Designing a minibinder against anthranilate synthase

Target, anthranilate synthase: MILLIDNYDSFSYNLFQLIGEINPDIMVYRNDKISIDEIRELNPEAIILSPGPGRCENAGICIDIVKEFYTEIPILGVCLGHQAICTAFGAKVSYAKRLMHGKSSRISLDADSIFEGLPNEITVGRYHSLSLLEDTLPEELKIISKSNDDGEVMAVKHNEFDVYGLQFHPESILTPDGLRIMENFLNKV

Starting minibinder: GREERERELAETLEEIDEIYVAQFKILDEILNKKGFTYKEMEPYFEKLYDFYDSISELVIEIFER

Predicted structure:
Amino acid sequence: MILLIDNYDSFSYNLFQLIGEINPDIMVYRNDKISIDEIRELNPEAIILSPGPGRCENAGICIDIVKEFYTEIPILGVCLGHQAICTAFGAKVSYAKRLMHGKSSRISLDADSIFEGLPNEITVGRYHSLSLLEDTLPEELKIISKSNDDGEVMAVKHNEFDVYGLQFHPESILTPDGLRIMENFLNKV
Amino acid sequence: GREERERELAETLEEIDEIYVAQFKILDEILNKKGFTYKEMEPYFEKLYDFYDSISELVIEIFER
Repeated sequence: MILLIDNYDSFSYNLFQLIGEINPDIMVYRNDKISIDEIRELNPEAIILSPGPGRCENAGICIDIVKEFYTEIPILGVCLGHQAICTAFGAKVSYAKRLMHGKSSRISLDADSIFEGLPNEITVGRYHSLSLLEDTLPEELKIISKSNDDGEVMAVKHNEFDVYGLQFHPESILTPDGLRIMENFLNKV
Repeated sequence: GREERERELAETLEEIDEIYVAQFKILDEILNKKGFTYKEMEPYFEKLYDFYDSISELVIEIFER
């Protein structure tokens, strides 16, 4: 079963549908409607942290989920969820160099299993005003993608555990390869 | 200066985000009490987002002038 934590995202159904194309066994909770103990009892195969408005520090239990489960359960964070992952490991998130309101970018992809089967550069949709301050990246995380347009960090991973953050939106129609990325994440053992 | 302007823009956008989240939570509570499914709620939240996005873009445009 896949646990989707919905951060009050107006487009969370698109992410739900994308996940469902791969694994239809999905449980959805708002970020303030489930506890750490309840998640442990559910024992999900993976946790996906959705996009959402505002700062990740105000996104319910998202940061606590990362801190509690990152060694035990695969975690993928999208946009706000990516920022929650970064923050959980001590990175700082602030206003991006460029405000993206439904715009596409070319991003370069480092070799990683989450990008398997993709070319070295893809087009993705971006919908964010906040981004990771690269100079604050903690030693536990590494950058696996950057935007060719403005140099912003587009994806990170944990060096040891299956924890991934994507600043871009794999569920967006502006991200043609989004299904492949989600498939690569969810098909991990 | 420019740094003050950027900080003021950031603070203004944070206030808009807080209002949007509060409105979202009110709408979410109403829709849940009426028994709407997750799918049935989507078009209502999309309308709320469109309004939020429009006001955010307007504020950015004004500050970047």

Every structure and outcome here comes from computation, with nothing measured in the laboratory.

Candidate 1. What follows from changing binder Tyr20 to Leu, Tyr38 to His, Phe45 to His and Tyr49 to Arg? Tyr20 hydrogen-bonds to target Ser10 and touches Pro53. Tyr38 hydrogen-bonds to target Asp6 and Ser12 while resting against Tyr13, Phe16 and Val28. Phe45 and Tyr49 both meet target Ser10, and Tyr49 also reaches Phe11. Prediction: The set is expected to hurt, and the starting sequence remains the working design. No reliable bound arrangement emerges. Replacing four large aromatic side chains probably removes useful packing, though the blame cannot be assigned to any one.

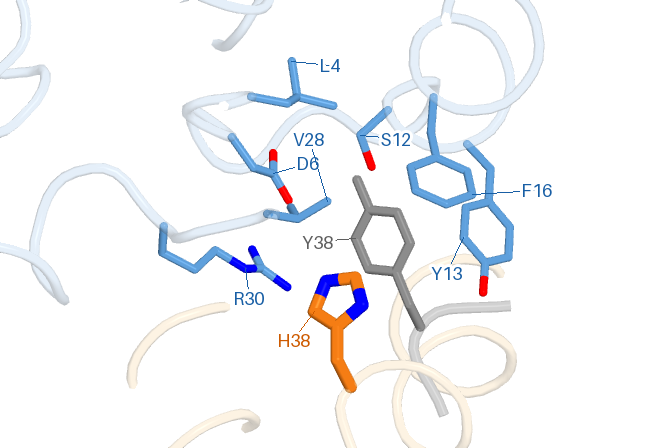
Binder Tyr38 to His, with the old side chain gray, the new one orange, and target residues including Asp6, Ser12, Tyr13 and Phe16 blue. Here and below, any dashes link polar atoms that lie close in one sampled model; a bond that most other predictions lack is treated as absent in the text.

Candidate 2. How does the binder fare with Asp28 to Pro, Glu42 to Leu and Phe45 to Tyr? Asp28, in the first helix, forms a salt bridge with target Arg30. In the second helix, Glu42 lies against target Tyr13 and Phe45 against target Ser10. Prediction: Predicted affinity is lower, and the candidate is dropped. Its position on the target is too uncertain to assign contacts. Proline cannot keep the salt bridge and tends to disrupt helices, making it a plausible but unproven cause.

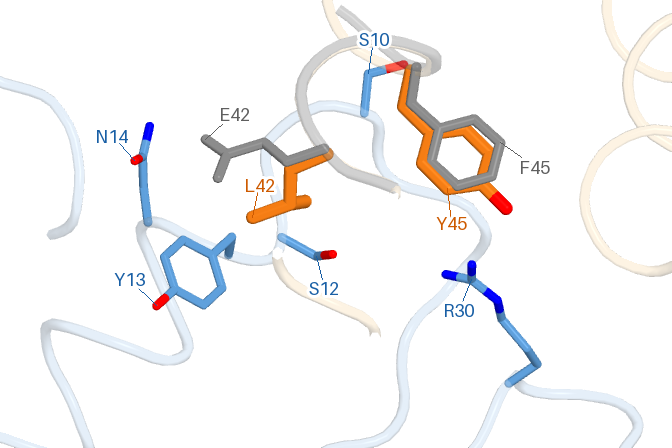
Binder Phe45 to Tyr and Glu42 to Leu, overlaid on the earlier pose near target Ser10, Tyr13 and Arg30.

Candidate 3. What is the effect of Phe24 to Met with Lys39 to Glu? Binder Phe24, in the first helix, contacts target Tyr8, Asp9 and Arg30, while Lys39, in the second, leans on target Tyr13. Prediction: This is a predicted gain, and both substitutions enter the working design. Met24 keeps target Tyr8 and Asp9 but leaves Arg30, against which binder Asp28 now settles. Glu39 still touches target Tyr13. A flexible methionine may fit here more easily than a rigid ring, although the charge reversal could also contribute.

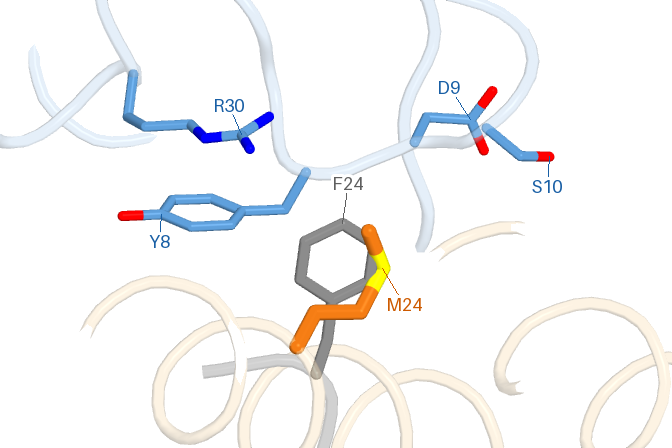
Binder Phe24 to Met beside target Tyr8, Asp9, Ser10 and Arg30.

Candidate 4. What happens with Leu13 to Ile, Tyr38 to Arg, Glu39 to Leu and Tyr52 to Ile? Binder Leu13 touches target Leu99, Glu39 meets target Tyr13, and Tyr52 grazes target Pro53. Tyr38 hydrogen-bonds to target Asp6 amid Tyr13, Phe16 and Val28. Prediction: The candidate is predicted to bind far more weakly and is set aside. The complex has no dependable geometry. A charged arginine may be a poor match for the largely nonpolar surroundings of binder Tyr38, but its effect is not isolated.

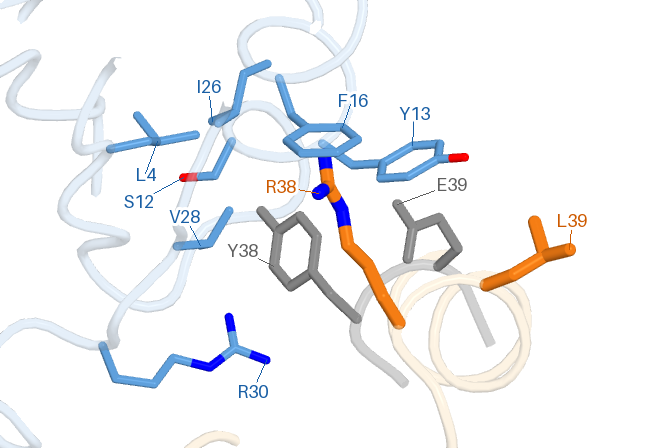
Binder Tyr38 to Arg and Glu39 to Leu, overlaid on the earlier pose near target Tyr13, Phe16 and Val28.

Candidate 5. How do Leu13 to Phe and Tyr49 to Val affect the design? Binder Leu13 rests against target Leu99, and Tyr49 against target Ser10. Prediction: The result is a predicted loss, so neither is kept. The binder sits differently, with Phe13 making no lasting target contact and Val49 meeting target Tyr13. Enlarging a side chain on one helix while shrinking one on the other may spoil the original fit.

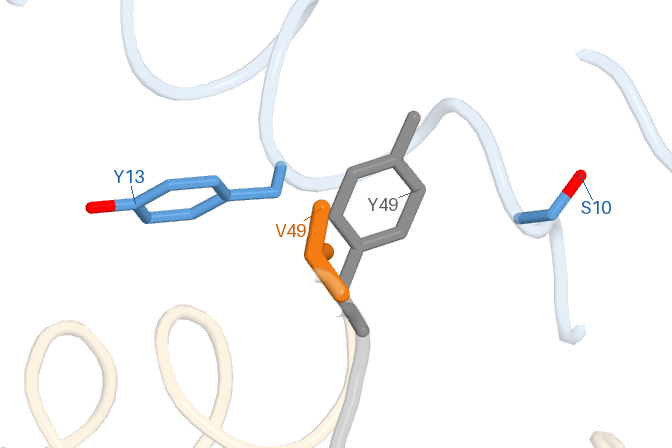
Binder Tyr49 to Val near target Ser10 and Tyr13, with the earlier binder overlaid on the new pose.

Candidate 6. What comes of Tyr38 to Val with Glu39 to Trp? Both binder residues touch target Tyr13, and Tyr38 also engages target Asp6, Phe16 and Val28. Prediction: The pair is expected to hurt badly, and the working design stands. The binder cannot be placed with confidence. Valine has neither the reach nor the hydroxyl of tyrosine, and a bulky tryptophan next door apparently cannot compensate.

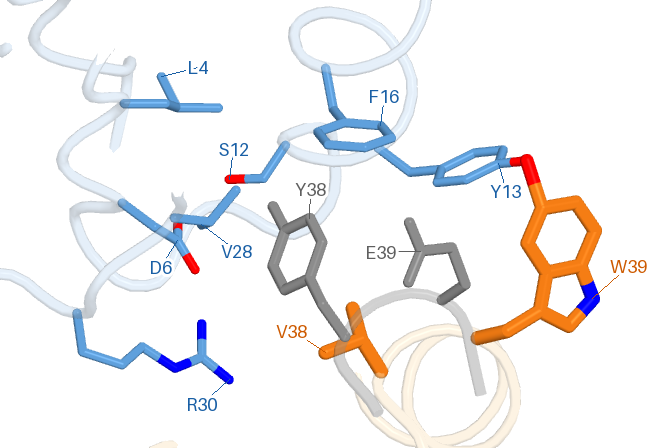
Binder Tyr38 to Val and Glu39 to Trp among target Asp6, Tyr13, Phe16 and Val28.

Candidate 7. What does Glu42 to Lys do alone? Binder Glu42 lies along target Tyr13. Prediction: Predicted affinity is higher, and Lys42 is carried forward. It keeps the contact with target Tyr13 and adds a hydrogen bond to Gln17. Binder Tyr38 gains contact with target Arg30, and Phe45 with target Tyr13. Meanwhile, binder Asp17 loses its hydrogen bond to the target Gly54 backbone, and Glu39 leaves target Tyr13. Lysine probably suits the site because its long carbon chain can lie against a ring while its tip donates a hydrogen bond.

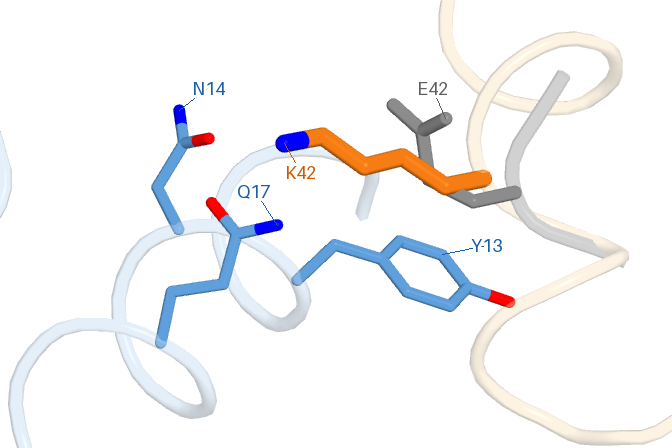
Binder Glu42 to Lys beside target Tyr13, Asn14 and Gln17.

Candidate 8. How does the design respond to Ser56 to Arg? Binder Ser56, late in the second helix, only brushes target His101. Prediction: A large predicted loss follows, and serine stays. The binder shifts, and Arg56 finds no stable partner. Binder Met24 loses its packing against target Asp9, as does Tyr38 against target Asp6 and Arg30. These losses lie far from the substitution, and the local contacts do not explain the shift.

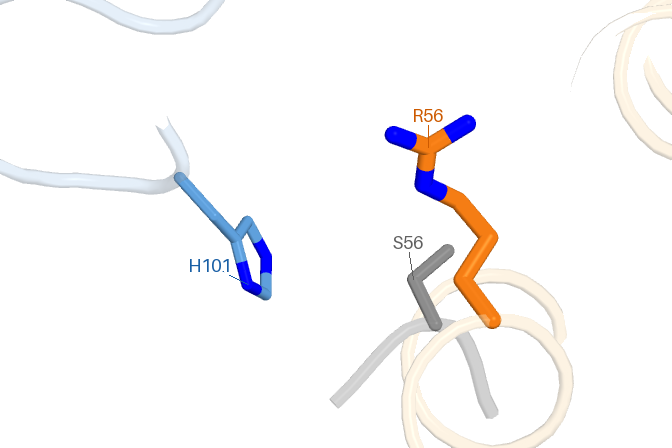
Binder Ser56 to Arg with target His101.

Candidate 9. What results from Glu14 to Asp, Met24 to Phe, Asp53 to Asn and Glu57 to Asp? Binder Glu14 forms a salt bridge with target Arg55 and a hydrogen bond with Tyr95. Met24 touches target Tyr8 and Asp9. Asp53 hydrogen-bonds to target His101, which binder Glu57 also contacts. Prediction: Predicted affinity is much lower, and none is retained. The binder moves, leaving Asp14, Asn53 and Asp57 without steady partners and Phe24 against target Arg30. New contacts form with target Tyr8, Ser10 and Tyr29, but others with Pro53, Tyr95 and Leu99 disappear. Even conservative substitutions may matter when polar contacts depend on exact reach and charge.

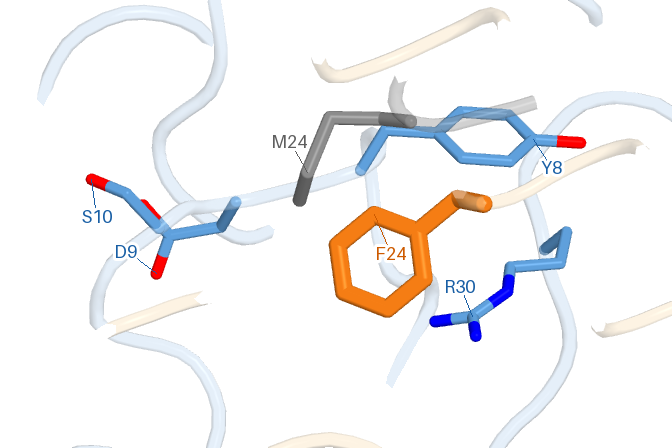
Binder Met24 to Phe beside target Tyr8, Asp9, Ser10 and Arg30.

Candidate 10. Where do Met41 to Glu, Phe45 to Ala and Glu46 to Asp lead? Binder Met41 touches target Tyr13, Phe45 touches target Tyr13 and Arg30, and Glu46 skims target Ser10 and Asn14. Prediction: The candidate is predicted to bind more tightly and becomes the working design. Glu41 hydrogen-bonds to target Tyr13 and forms a salt bridge with Arg30. Ala45 fits against target Ser10 and Tyr13. Asp46 hydrogen-bonds to target Ser10, and binder Tyr20 to that residue's backbone. Binder Lys42 trades its hydrogen bond with target Gln17 for simple contact, and Tyr38 leaves target Arg30. The small alanine may make room for its polar neighbours, but the three substitutions share the credit.

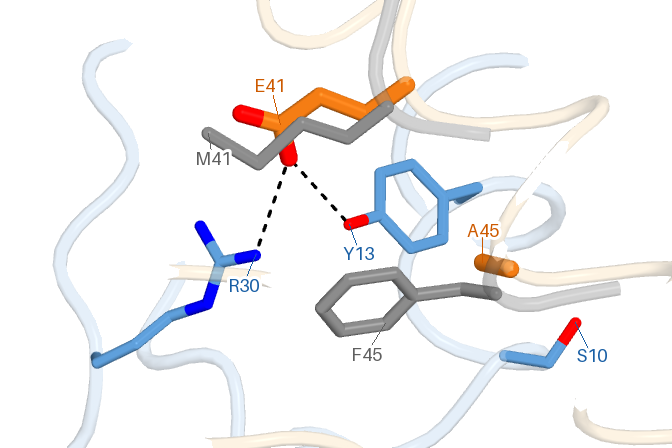
Binder Phe45 to Ala and Met41 to Glu near target Ser10, Tyr13 and Arg30.

Candidate 11. What is the effect of Arg2 to Glu, Glu14 to Leu, Ile16 to Val and Asp28 to Ala? Binder Arg2 and Ile16 have no persistent target contacts. Glu14 pairs with target Arg55 and hydrogen-bonds to Tyr95, while Asp28 pairs with target Arg30 and touches Tyr8. Prediction: Together they are expected to help, and all four are adopted despite the loss of both salt bridges. Leu14 nestles against target Gly54 and Leu130, Ala28 only grazes its old partners, and Glu2 and Val16 remain unengaged. Binder Glu11 now hydrogen-bonds to target Tyr95, and Asp17 rests on target Gly54, though Met24 leaves target Asp9. Leucine's nonpolar packing may outweigh an exposed ion pair, and binder Glu41 may make a second acid near target Arg30 unnecessary.

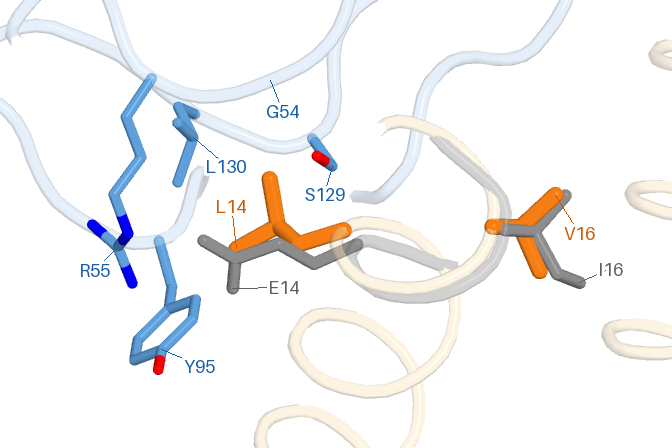
Binder Glu14 to Leu and Ile16 to Val with target Gly54, Arg55, Tyr95 and Leu130.

Candidate 12. How does the binder fare with Val21 to Ile, Glu29 to Lys, Glu41 to Gln and Ser56 to Arg? Val21 touches target Pro53, and Glu41 bonds with target Tyr13 and Arg30. Glu29 and Ser56 lightly brush target Lys33 and His101, respectively. Prediction: Predicted affinity is about the same, so the working design stays. Ile21 keeps target Pro53, Lys29 has no regular partner, and Gln41 hydrogen-bonds to target Tyr13 and Arg30. Arg56 hydrogen-bonds to target His101. Binder Met24 regains target Asp9, but Tyr38 loses its hydrogen bond to target Ser12. The added contacts may roughly offset that loss and the missing salt bridge.

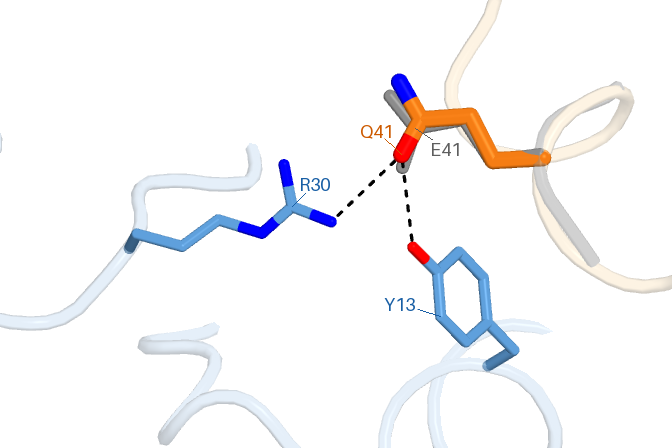
Binder Glu41 to Gln beside target Tyr13 and Arg30.

Candidate 13. What happens with Leu48 to Ile and Ser56 to Arg? Binder Leu48 makes no consistent target contact, and Ser56 just reaches target His101. Prediction: Little change is expected, and neither is adopted. Ile48 stays unengaged, while Arg56 lies against target His101 and hydrogen-bonds to it. The cost of immobilizing a flexible side chain may cancel the benefit. The contrast with candidate 8 suggests that this arginine's effect depends on the surrounding sequence.

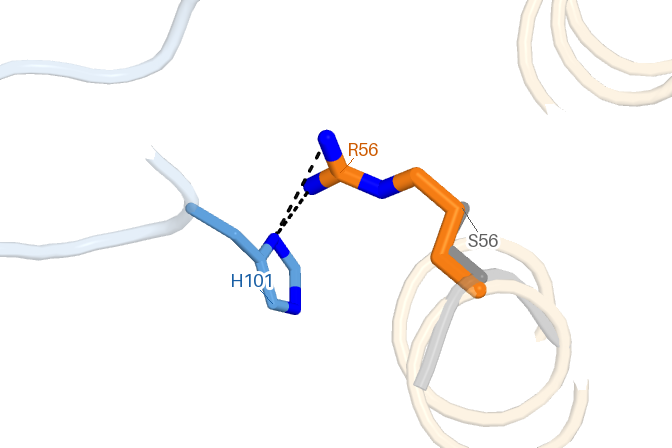
Binder Ser56 to Arg with target His101.

Candidate 14. What follows from Tyr20 to Phe, Lys25 to Ser, Ala45 to Tyr and Tyr49 to Arg? Binder Tyr20 hydrogen-bonds to the target Ser10 backbone and touches Pro53. Lys25 meets target Tyr8, Ala45 meets target Tyr13, and Tyr49 covers target Ser10 and Phe11. Prediction: The predicted loss is large, and the candidate is discarded. Phe20 keeps target Pro53 but lacks the hydrogen bond, and Ser25 still touches target Tyr8. Tyr45 adds a hydrogen bond to target Arg30, and Arg49 a salt bridge with target Asp9. Elsewhere, some contacts form, while links to target Ser12, Gln17 and Leu99 are lost. The missing hydroxyl at position 20, bulk at 45 or loss of the ring at 49 may outweigh the new bonds.

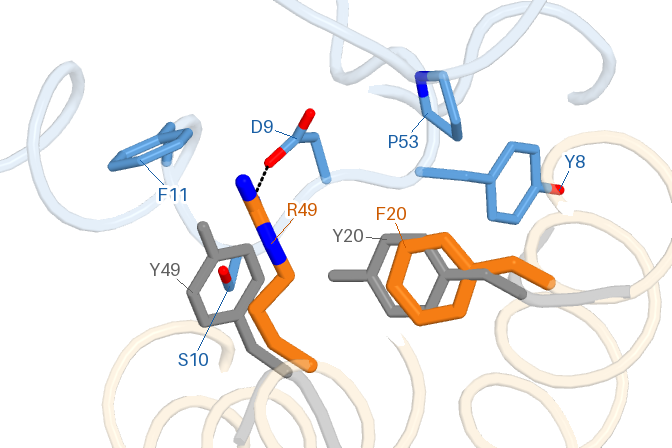
Binder Tyr49 to Arg and Tyr20 to Phe near target Asp9, Ser10, Phe11 and Pro53.

Candidate 15. What comes of Glu39 to Asp, Tyr49 to Phe, Ser56 to Gly and Ile60 to Gln? Binder Glu39 touches target Phe16, and Tyr49 touches target Ser10 and Phe11. Ser56 skims target His101, while Ile60 rests on target Leu99 and His101. Prediction: This candidate is predicted to bind more weakly and is not kept. Asp39 and Phe49 preserve their contacts, and binder Lys42 gains a hydrogen bond to target Asn14. Gly56 has no steady partner, and Gln60 holds only target Leu99. Reduced packing around target His101 and glycine's tendency to loosen helices are plausible causes.

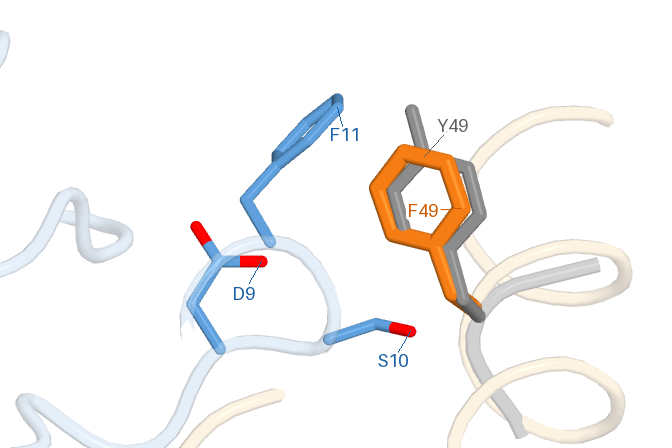
Binder Tyr49 to Phe beside target Asp9, Ser10 and Phe11.

The best design overall is candidate 11, which includes the substitutions from candidates 3, 7 and 10. Its interface is modelled with confidence, and it is predicted to bind far more tightly than the starting minibinder.

Final sequence: GEEERERELAETLLEVDEIYVAQMKILAEILNKKGFTYEEEKPYADKLYDFYDSISELVIEIFER

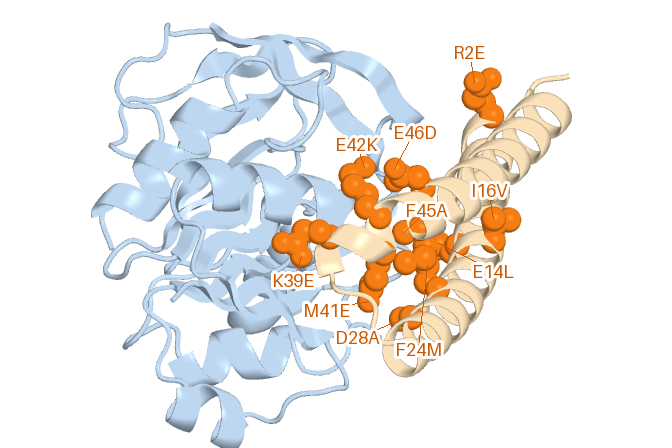
The whole final complex, with the target pale blue, the binder pale orange and side chains that differ from the start as orange spheres.

The predictions favor a binder whose second helix holds the region around target Tyr13. Binder Tyr38 appears central, with a ring against target Tyr13, Phe16 and Val28 and hydrogen bonds to Asp6 and Ser12. Every candidate replacing it fares worse, though always with other substitutions present. Nearby, the favored set is a polar partner for target Tyr13 and Arg30 at binder position 41, lysine at 42, a small alanine at 45 and aspartate at 46 for target Ser10. Of these, only Lys42 is tested alone. Farther along, binder Tyr49 supplies a ring for target Ser10 and Phe11, Asp53 a hydrogen bond for target His101, and Ile60 a nonpolar surface for target Leu99 and His101.

On the first helix, the predictions favor nonpolar side chains: Leu13 against target Leu99, Leu14 against target Gly54 and Leu130, Val21 against target Pro53, and Met24 against target Tyr8. Binder Glu11, Asp17 and Tyr20 add hydrogen bonds to target Tyr95 and the backbones of Gly54 and Ser10, respectively. The predictions disfavor combinations that remove the tyrosines at binder positions 20, 38 or 49, put tyrosine at 45, or introduce proline or glycine into a helix. An added salt bridge or hydrogen bond is no assurance of a predicted gain, especially when established contacts are lost along the way.